Sequence variants of a minibinder against the molybdopterin synthase catalytic subunit

The binder covered a surface of the molybdopterin synthase catalytic subunit where strands, helices and loops bring aromatic and aliphatic side chains together with several lysines. All structures and binding outcomes described here were computed, and none was tested by experiment.

Target sequence: MTDIVELSNEKLNVEDVSKSVTLPNCGAVSLFIGTTRDHFDGKEVLSLQYEAYHTMAKKKMFEICQDIRNKWNVGKIALVHRLGEVPVAEASVIIAISSEHRKESLEAVQYAINTLKAVVPIWKKELYRNSSPEWKENTEYFWKKEGCCNFKML

Starting binder, 67 residues: EKARLRREINAVFDYMEREYPENRAVIEFMRRVFGEVSSAEDLRHFLSDLRKLARMMAAPNGPVTPQ

This is the structural model for those sequences.
């Protein structure tokens, strides 16, 4: 059985991820669901925008699965992260781990989310209620001045 | 090719550090990731995604941070 690592531009489905790690010889499935809060630093957040260095992000997520199996006896592991815009209350990340008894999967899930946040190259930007759209001029000037290739593609 | 790609990558890092110092945490994180990138193919992908990060920083919304 292969561990599940996914970077998805689609809305995440908690039930599908939970079912993907369910095994007849495992009496526990432990879940972590990270959701978008409506506030950050005193400001109202409408959504989070997620992007990633895709190949390294998947590599690091598979390494987390390997680290977990070196530390705990678990059934299956799913690490699923959403990219793109994630509205308030929607899931950006689902971690699901099955194990024979609850202790292994509970501890492994905590390790997985803490390590994912520390080492996986995924980044986010808060989209606030009062955001401004003025950004292109500086990027275009930088690209044009430095001879960067992206200016003319706008 | 590798040397050219590393120069272009460093230019993007220098630009982001100069123009968006409020995003230091993600810039420093990505510099550490850059230290793990070695093949020309991986350098091309890194540069492509780093430019996307720089464009995201250029938007006037909130800061860009590690997730």
């Amino acid at each position: 059985m292969t561990d599940i690592v996914e970077l998805s531009n689609e809305k995440l489905n908690v039930e599908d991820v939970s079912k993907s790690v369910t095994l007849p010889n495992c009496g526990a499935v432990s879940l972590f669901i990270g959701t978008t809060r409506d506030h950050f630093d005193g400001k109202e957040v409408l959504s989070l925008q997620y992007e990633a260095y895709h190949t390294m992000a998947k590599k690091k997520m598979f390494e987390i699965c390997q680290d977990i199996r070196n530390k705990w006896n678990v059934g299956k592991i799913a690490l699923v992260h959403r990219l793109g815009e994630v509205p308030v209350a929607e899931a950006s990340v689902i971690i699901a781990i099955s194990s024979e008894h609850r202790k292994e999967s509970l501890e492994a899930v905590q390790y997985a989310i803490n390590t994912l946040k520390a080492v996986v190259p995924i980044w986010k930007k808060e989209l606030y209620r009062n955001s401004s759209p003025e950004w292109k001029e500086n990027t275009e000037y930088f690209w044009k001045k430095e001879g960067c290739c992206n200016f003319k593609m706008l | 090719e590798k040397a050219r790609l590393r120069r272009e990558i460093n230019a993007v890092f220098d630009y982001m550090e100069r123009e968006y110092p409020e995003n230091r945490a993600v810039i420093e994180f990505m510099r550490r990731v850059f230290g793990e990138v070695s093949s020309a193919e991986d350098l091309r992908h890194f540069l492509s995604d780093l430019r996307k990060l720089a464009r995201m920083m250029a938007a006037p919304n909130g800061p860009v941070t590690p997730q």

The binder's second and third helices lay against target Tyr53 and Trp123, and its C-terminal loop ran along the target strand bearing Lys124 and Lys125. Each round swapped one or two binder residues in the reference, the best design up to that point, and was judged against it.

Round 1 introduced p.Asp49Ala, and predicted affinity increased greatly. Both side chains, on the third helix, rested against target Tyr53. Alanine probably kept this contact without the cost of burying a carboxylate beside an aromatic ring. The variant became the reference.

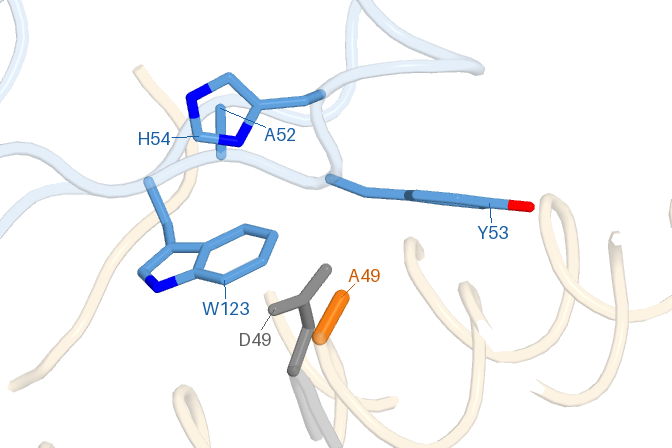
The p.Asp49Ala swap, with the old side chain in gray, the new in orange, and target residues, including Tyr53 and Trp123, in blue. Here and below, any dashes link polar atoms that lie close in one sampled model; the discussion ignores those that don't recur across predictions.

Round 2 combined p.Phe29Arg and p.Ala58Glu, and the variant was predicted to bind far worse. On the second helix, Phe29 had covered target Val119, Val120 and Pro121; arginine instead touched target Ala118 and hydrogen-bonded to the nearby backbone. Glu58 only grazed the target. Lost nonpolar packing was the likelier cause, though neither swap was tested alone.

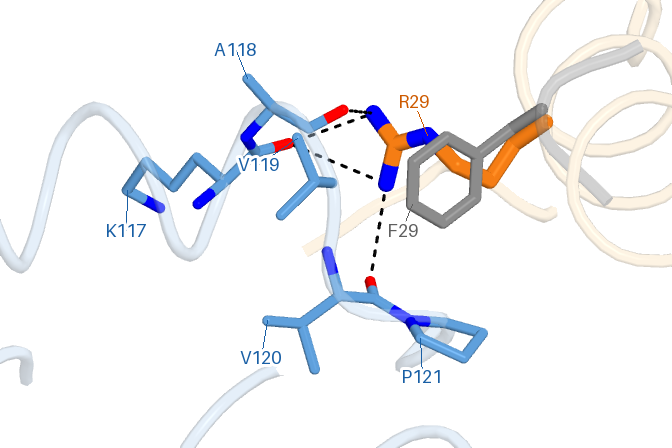
The p.Phe29Arg swap beside target residues Lys117 to Pro121.

With p.Tyr15Leu and p.Pro66Trp in round 3, predicted affinity decreased. Leu15, on the first helix, hardly reached the target. In the terminal loop, Trp66 kept the backbone bond to target Lys124 and met target Pro121, but its neighbors Thr65 and Gln67 lost hydrogen bonds to target Lys124 and His81. Replacing a rigid proline with a bulky ring may have unsettled the loop.

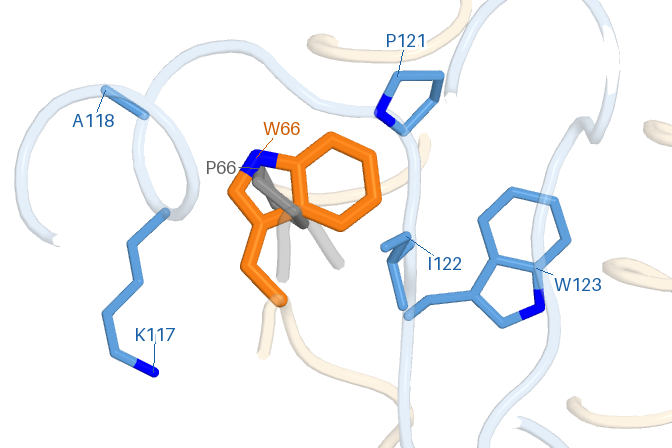
The p.Pro66Trp swap near target Pro121, Ile122 and Trp123.

Round 4 paired p.Tyr15Arg with p.Phe29Arg, and predicted affinity decreased sharply. Arg15 made only glancing contact, while Arg29 again gave up target Pro121 and bonded to the target backbone. Two large losses sharing this swap suggested that such bonds could not replace the phenyl ring's packing.

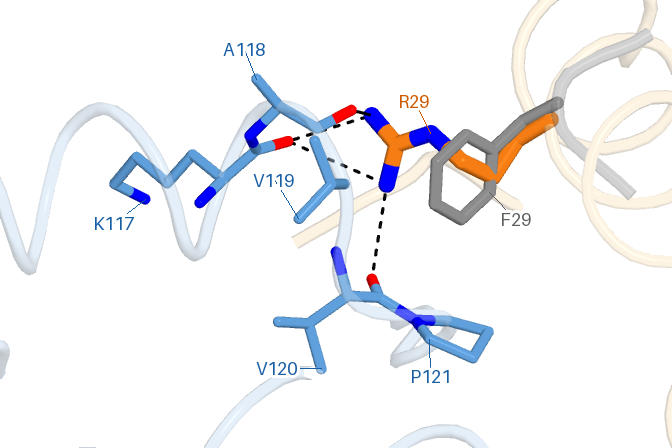
The p.Phe29Arg swap with target Ala118, Val119, Val120 and Pro121.

In round 5, p.Glu8Tyr and p.Leu53Met left predicted affinity about the same. Tyr8 reached target Trp143 and Glu146 from the first helix, and Met53 lay on target Trp123 as leucine had. The added contacts brought no evident benefit, and neither swap was kept.

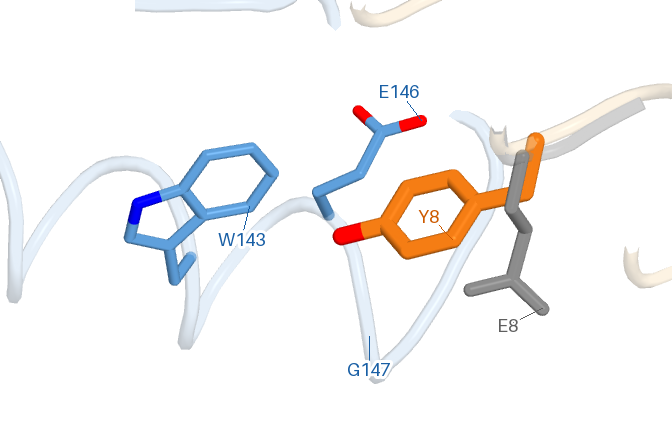
The p.Glu8Tyr swap near target Trp143 and Glu146, with the old binder laid onto the new pose.

Round 6 tested p.Tyr20His, which was predicted to bind about as well as the reference. Neither residue at this loop position had a lasting contact with the target, and tyrosine stayed.

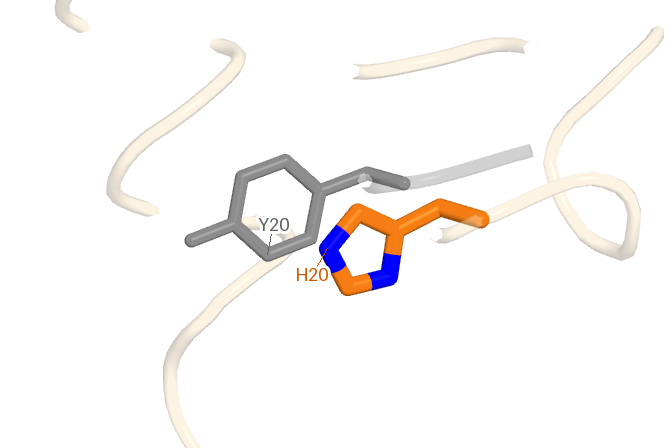
The p.Tyr20His swap, with no target residue close enough to draw.

The round 7 variant, carrying p.Glu8Asn and p.Gly62Tyr, was predicted to bind worse. Position 8 remained off the interface, whereas Tyr62 settled against target Lys43 and Tyr128, where glycine had only skimmed the surface. The contacts did not explain the loss, although glycine may allow a loop shape that larger residues resist.

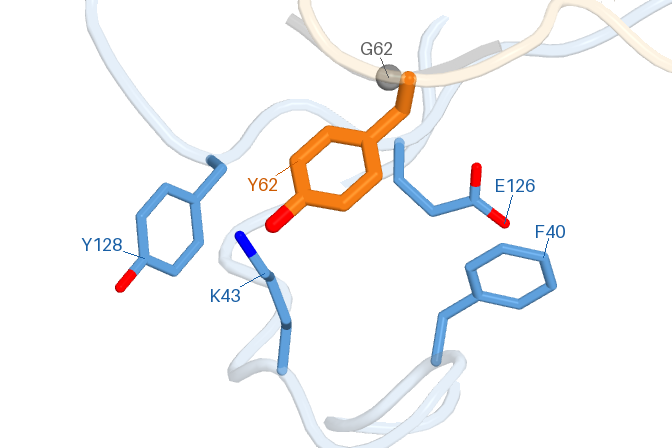
The p.Gly62Tyr swap near target Lys43 and Tyr128, with the old binder laid onto the new pose.

Round 8 brought p.Phe46Leu and p.Pro63Tyr, and predicted affinity increased. Leu46 preserved the third helix's contact with target Tyr53 using a smaller side chain. Tyr63 lay against target Phe40, which proline had not reached, and binder Asn61 shifted toward target Glu126 and Tyr128. Either an easier helix fit or the new aromatic contact could have helped, and both swaps were carried forward.

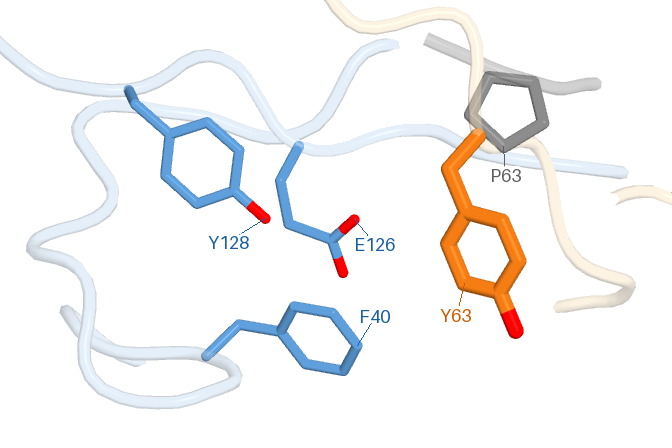
The p.Pro63Tyr swap with target Phe40, Glu126 and Tyr128.

After p.Phe29Tyr and p.Gln67Arg in round 9, the design was predicted to bind worse. Tyr29 retained target Pro121 but exchanged packing on target Val119 and Val120 for a hydrogen bond to the backbone. At the binder's terminus, Arg67 added a bond to target Ser92 but placed its positive charge near target Lys117. Reduced packing, repulsion or both may have been responsible.

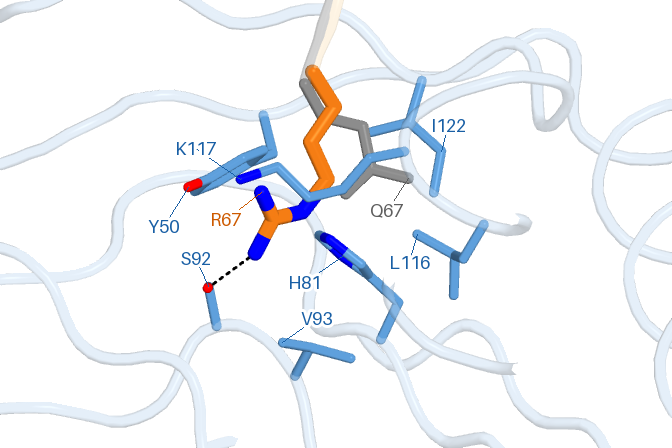
The p.Gln67Arg swap among target Tyr50, His81, Ser92 and Lys117.

Round 10 joined p.Lys52Val and p.Asn61Gly, giving a variant predicted to bind better. Val52, on the third helix, leaned on target Glu51, whereas lysine had made no stable contact. Gly61 gave up asparagine's bond to target Glu126, but the backbones of binder Ala59 and Gly62 gained bonds to target Lys125 and Glu126, respectively. Glycine may have let the loop follow the strand more closely, although its share could not be separated from valine's. Both entered the reference.

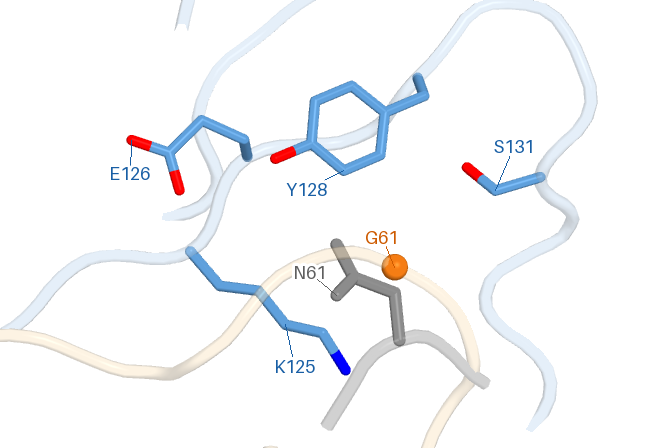
The p.Asn61Gly swap beside target Lys125, Glu126, Tyr128 and Ser131.

In round 11, p.Ala49Leu and p.Arg51Lys produced a large decrease in predicted affinity. The two positions still touched target Tyr53 and Trp143, respectively, but binder Met30 lost target Tyr53 and Pro121, and binder His45 lost target Thr55. Leucine may have been too large for its site, displacing the helices.

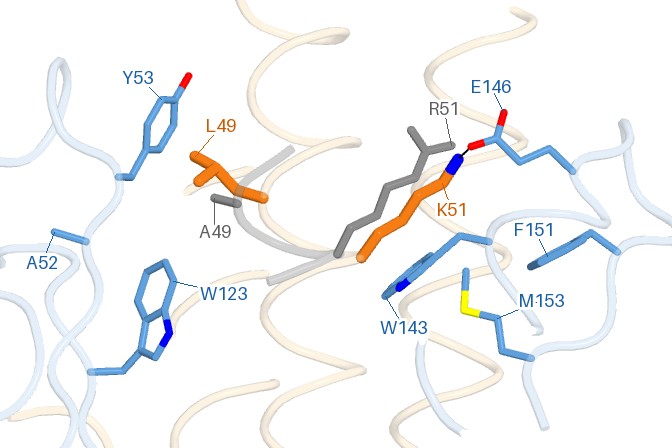
The p.Ala49Leu and p.Arg51Lys swaps with target Tyr53, Trp123 and Trp143.

Round 12 applied p.Arg51Tyr and p.Gly62Trp, and predicted affinity decreased. Tyr51 kept target Trp143 and added target Phe151. Trp62 held its backbone bond and reached target Tyr128, while binder Gln67 slipped off target Tyr50. As in round 7, a ring replacing Gly62 accompanied a loss, hinting that the loop favored glycine there.

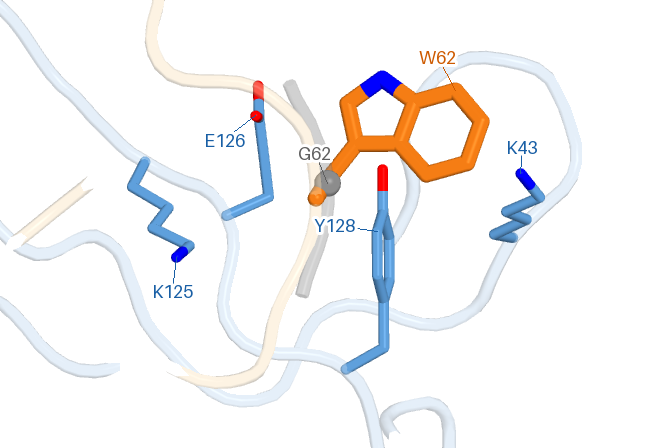
The p.Gly62Trp swap near target Lys43, Glu126 and Tyr128.

Alone in round 13, p.Arg51Ile made little difference to predicted affinity. Isoleucine lost the contact with target Trp143, which was apparently dispensable or offset by new contacts from binder Ala11 and Ala59. The reference kept arginine.

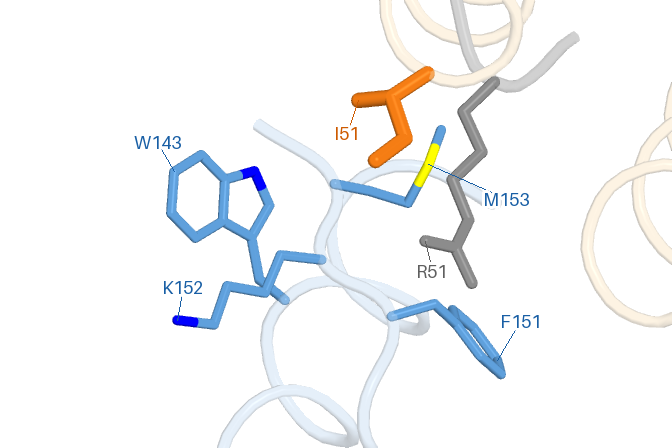
The p.Arg51Ile swap with target Trp143 and Phe151.

Round 14 shortened a second-helix side chain through p.Glu36Asp, and predicted affinity held steady. Either acid formed the salt bridge to target Lys60, so length seemed unimportant. Glutamate was retained.

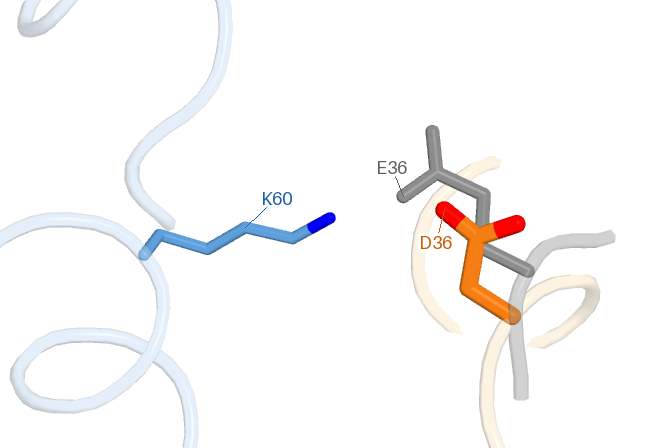
The p.Glu36Asp swap opposite target Lys60.

The p.Ala49Ile variant of round 15 was predicted to bind far worse. Isoleucine touched target Trp123 as well as Tyr53, but binder Met30, Val37 and Val52 lost their respective contacts with target Pro121, Tyr53 and Glu51. Together with the aspartate and leucine results, this single swap pointed to a tight site suited to a small, uncharged residue.

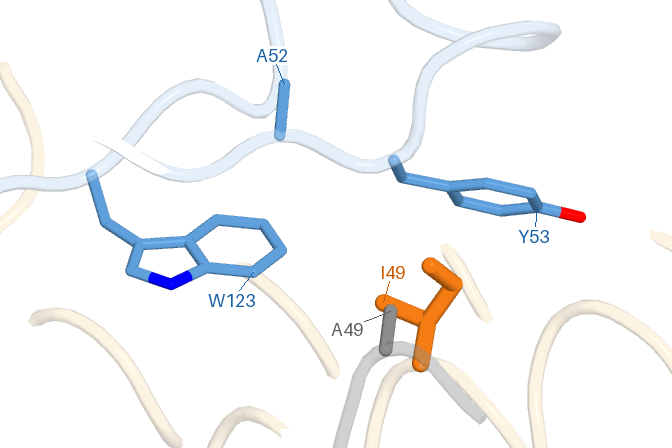
The p.Ala49Ile swap against target Ala52, Tyr53 and Trp123.

When round 16 introduced p.Ala58Tyr and p.Pro66Val, predicted affinity decreased. Ala58, at the end of the third helix, had sat against target Thr139, whereas tyrosine merely brushed target Asn138. Val66 lost the backbone bond to target Lys124, and binder Thr65 lost a bond to the same residue. The latter also occurred in round 3, suggesting that proline helped position its neighbor.

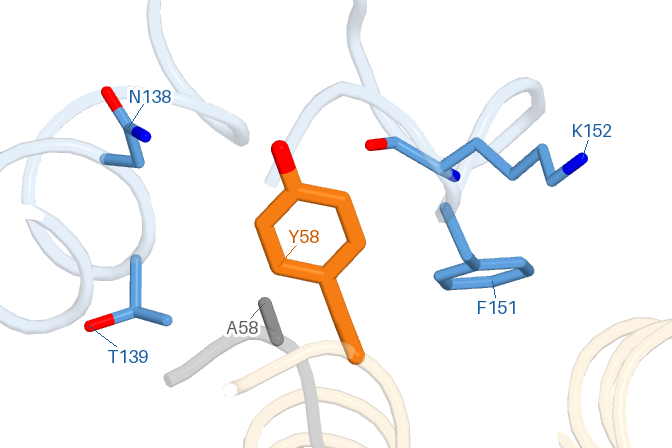
The p.Ala58Tyr swap near target Asn138 and Thr139.

Round 17 tried p.Gln67Ser, with essentially unchanged predicted affinity. Serine lost the hydrogen bond to target His81 but stayed against target Tyr50 and Ile122, kept the backbone bonds and added bonds to target Ile122 and Lys124. These may have compensated, but the swap was not adopted.

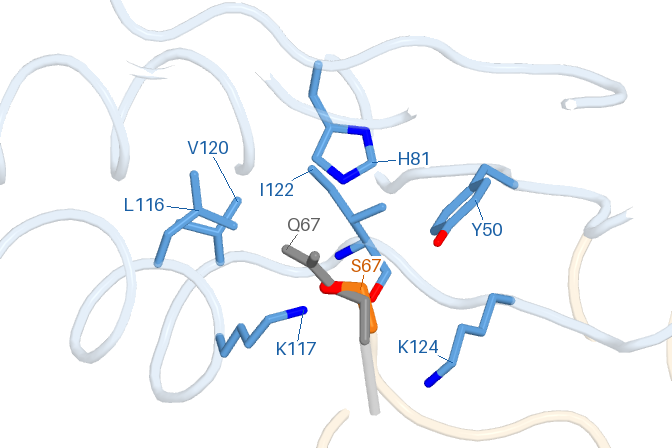
The p.Gln67Ser swap among target Tyr50, His81, Ile122 and Lys124.

In round 18, p.Glu36Asp and p.Gly61Tyr gave a design predicted to bind worse. The salt bridge persisted and Tyr61 contacted target Lys125 and Ser131, but binder Pro60 and Gly62 lost their backbone bonds to the target strand. Since p.Glu36Asp alone had been neutral, the tyrosine was the probable cause.

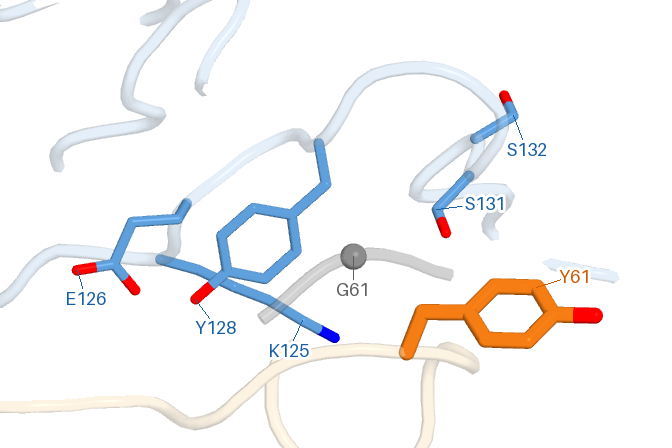
The p.Gly61Tyr swap beside target Lys125, Glu126 and Ser131.

The best design overall was the round 10 variant, which carried p.Phe46Leu, p.Asp49Ala, p.Lys52Val, p.Asn61Gly and p.Pro63Tyr and was predicted to bind far better than the start.

Its sequence: EKARLRREINAVFDYMEREYPENRAVIEFMRRVFGEVSSAEDLRHLLSALRVLARMMAAPGGYVTPQ

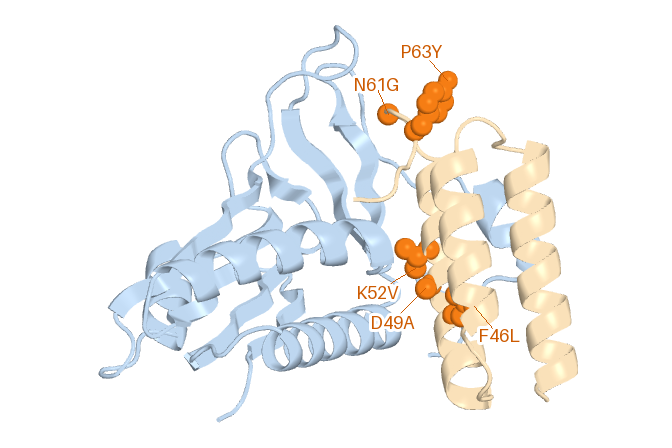
The final complex, with the target in pale blue, the binder in pale orange and side chains that differ from the start as orange spheres.

The predictions favored a closely fitted nonpolar face over target Tyr53 and Trp123, built from binder Val26, Met30, Val33, Val37, Leu46, Ala49, Leu53 and Met56. The clearest preference was for alanine at position 49, over either an acid or a larger aliphatic residue. Beside this core, the models favored Phe29 on the target patch from Val119 to Pro121, and accepted either acid at position 36 opposite target Lys60.

Along the target strand from Ile122 to Glu126, the predictions favored a binder loop held by backbone hydrogen bonds, with glycine at 61 and 62, tyrosine at 63 and proline at 66, though these preferences, like those for Phe29 and Val52, rested on paired swaps. Binder positions 20, 51 and 67 tolerated some change. On this evidence, the changes to avoid were charge or bulk at 49, more polar residues at 29, large rings at 61 or 62, and replacement of Pro66.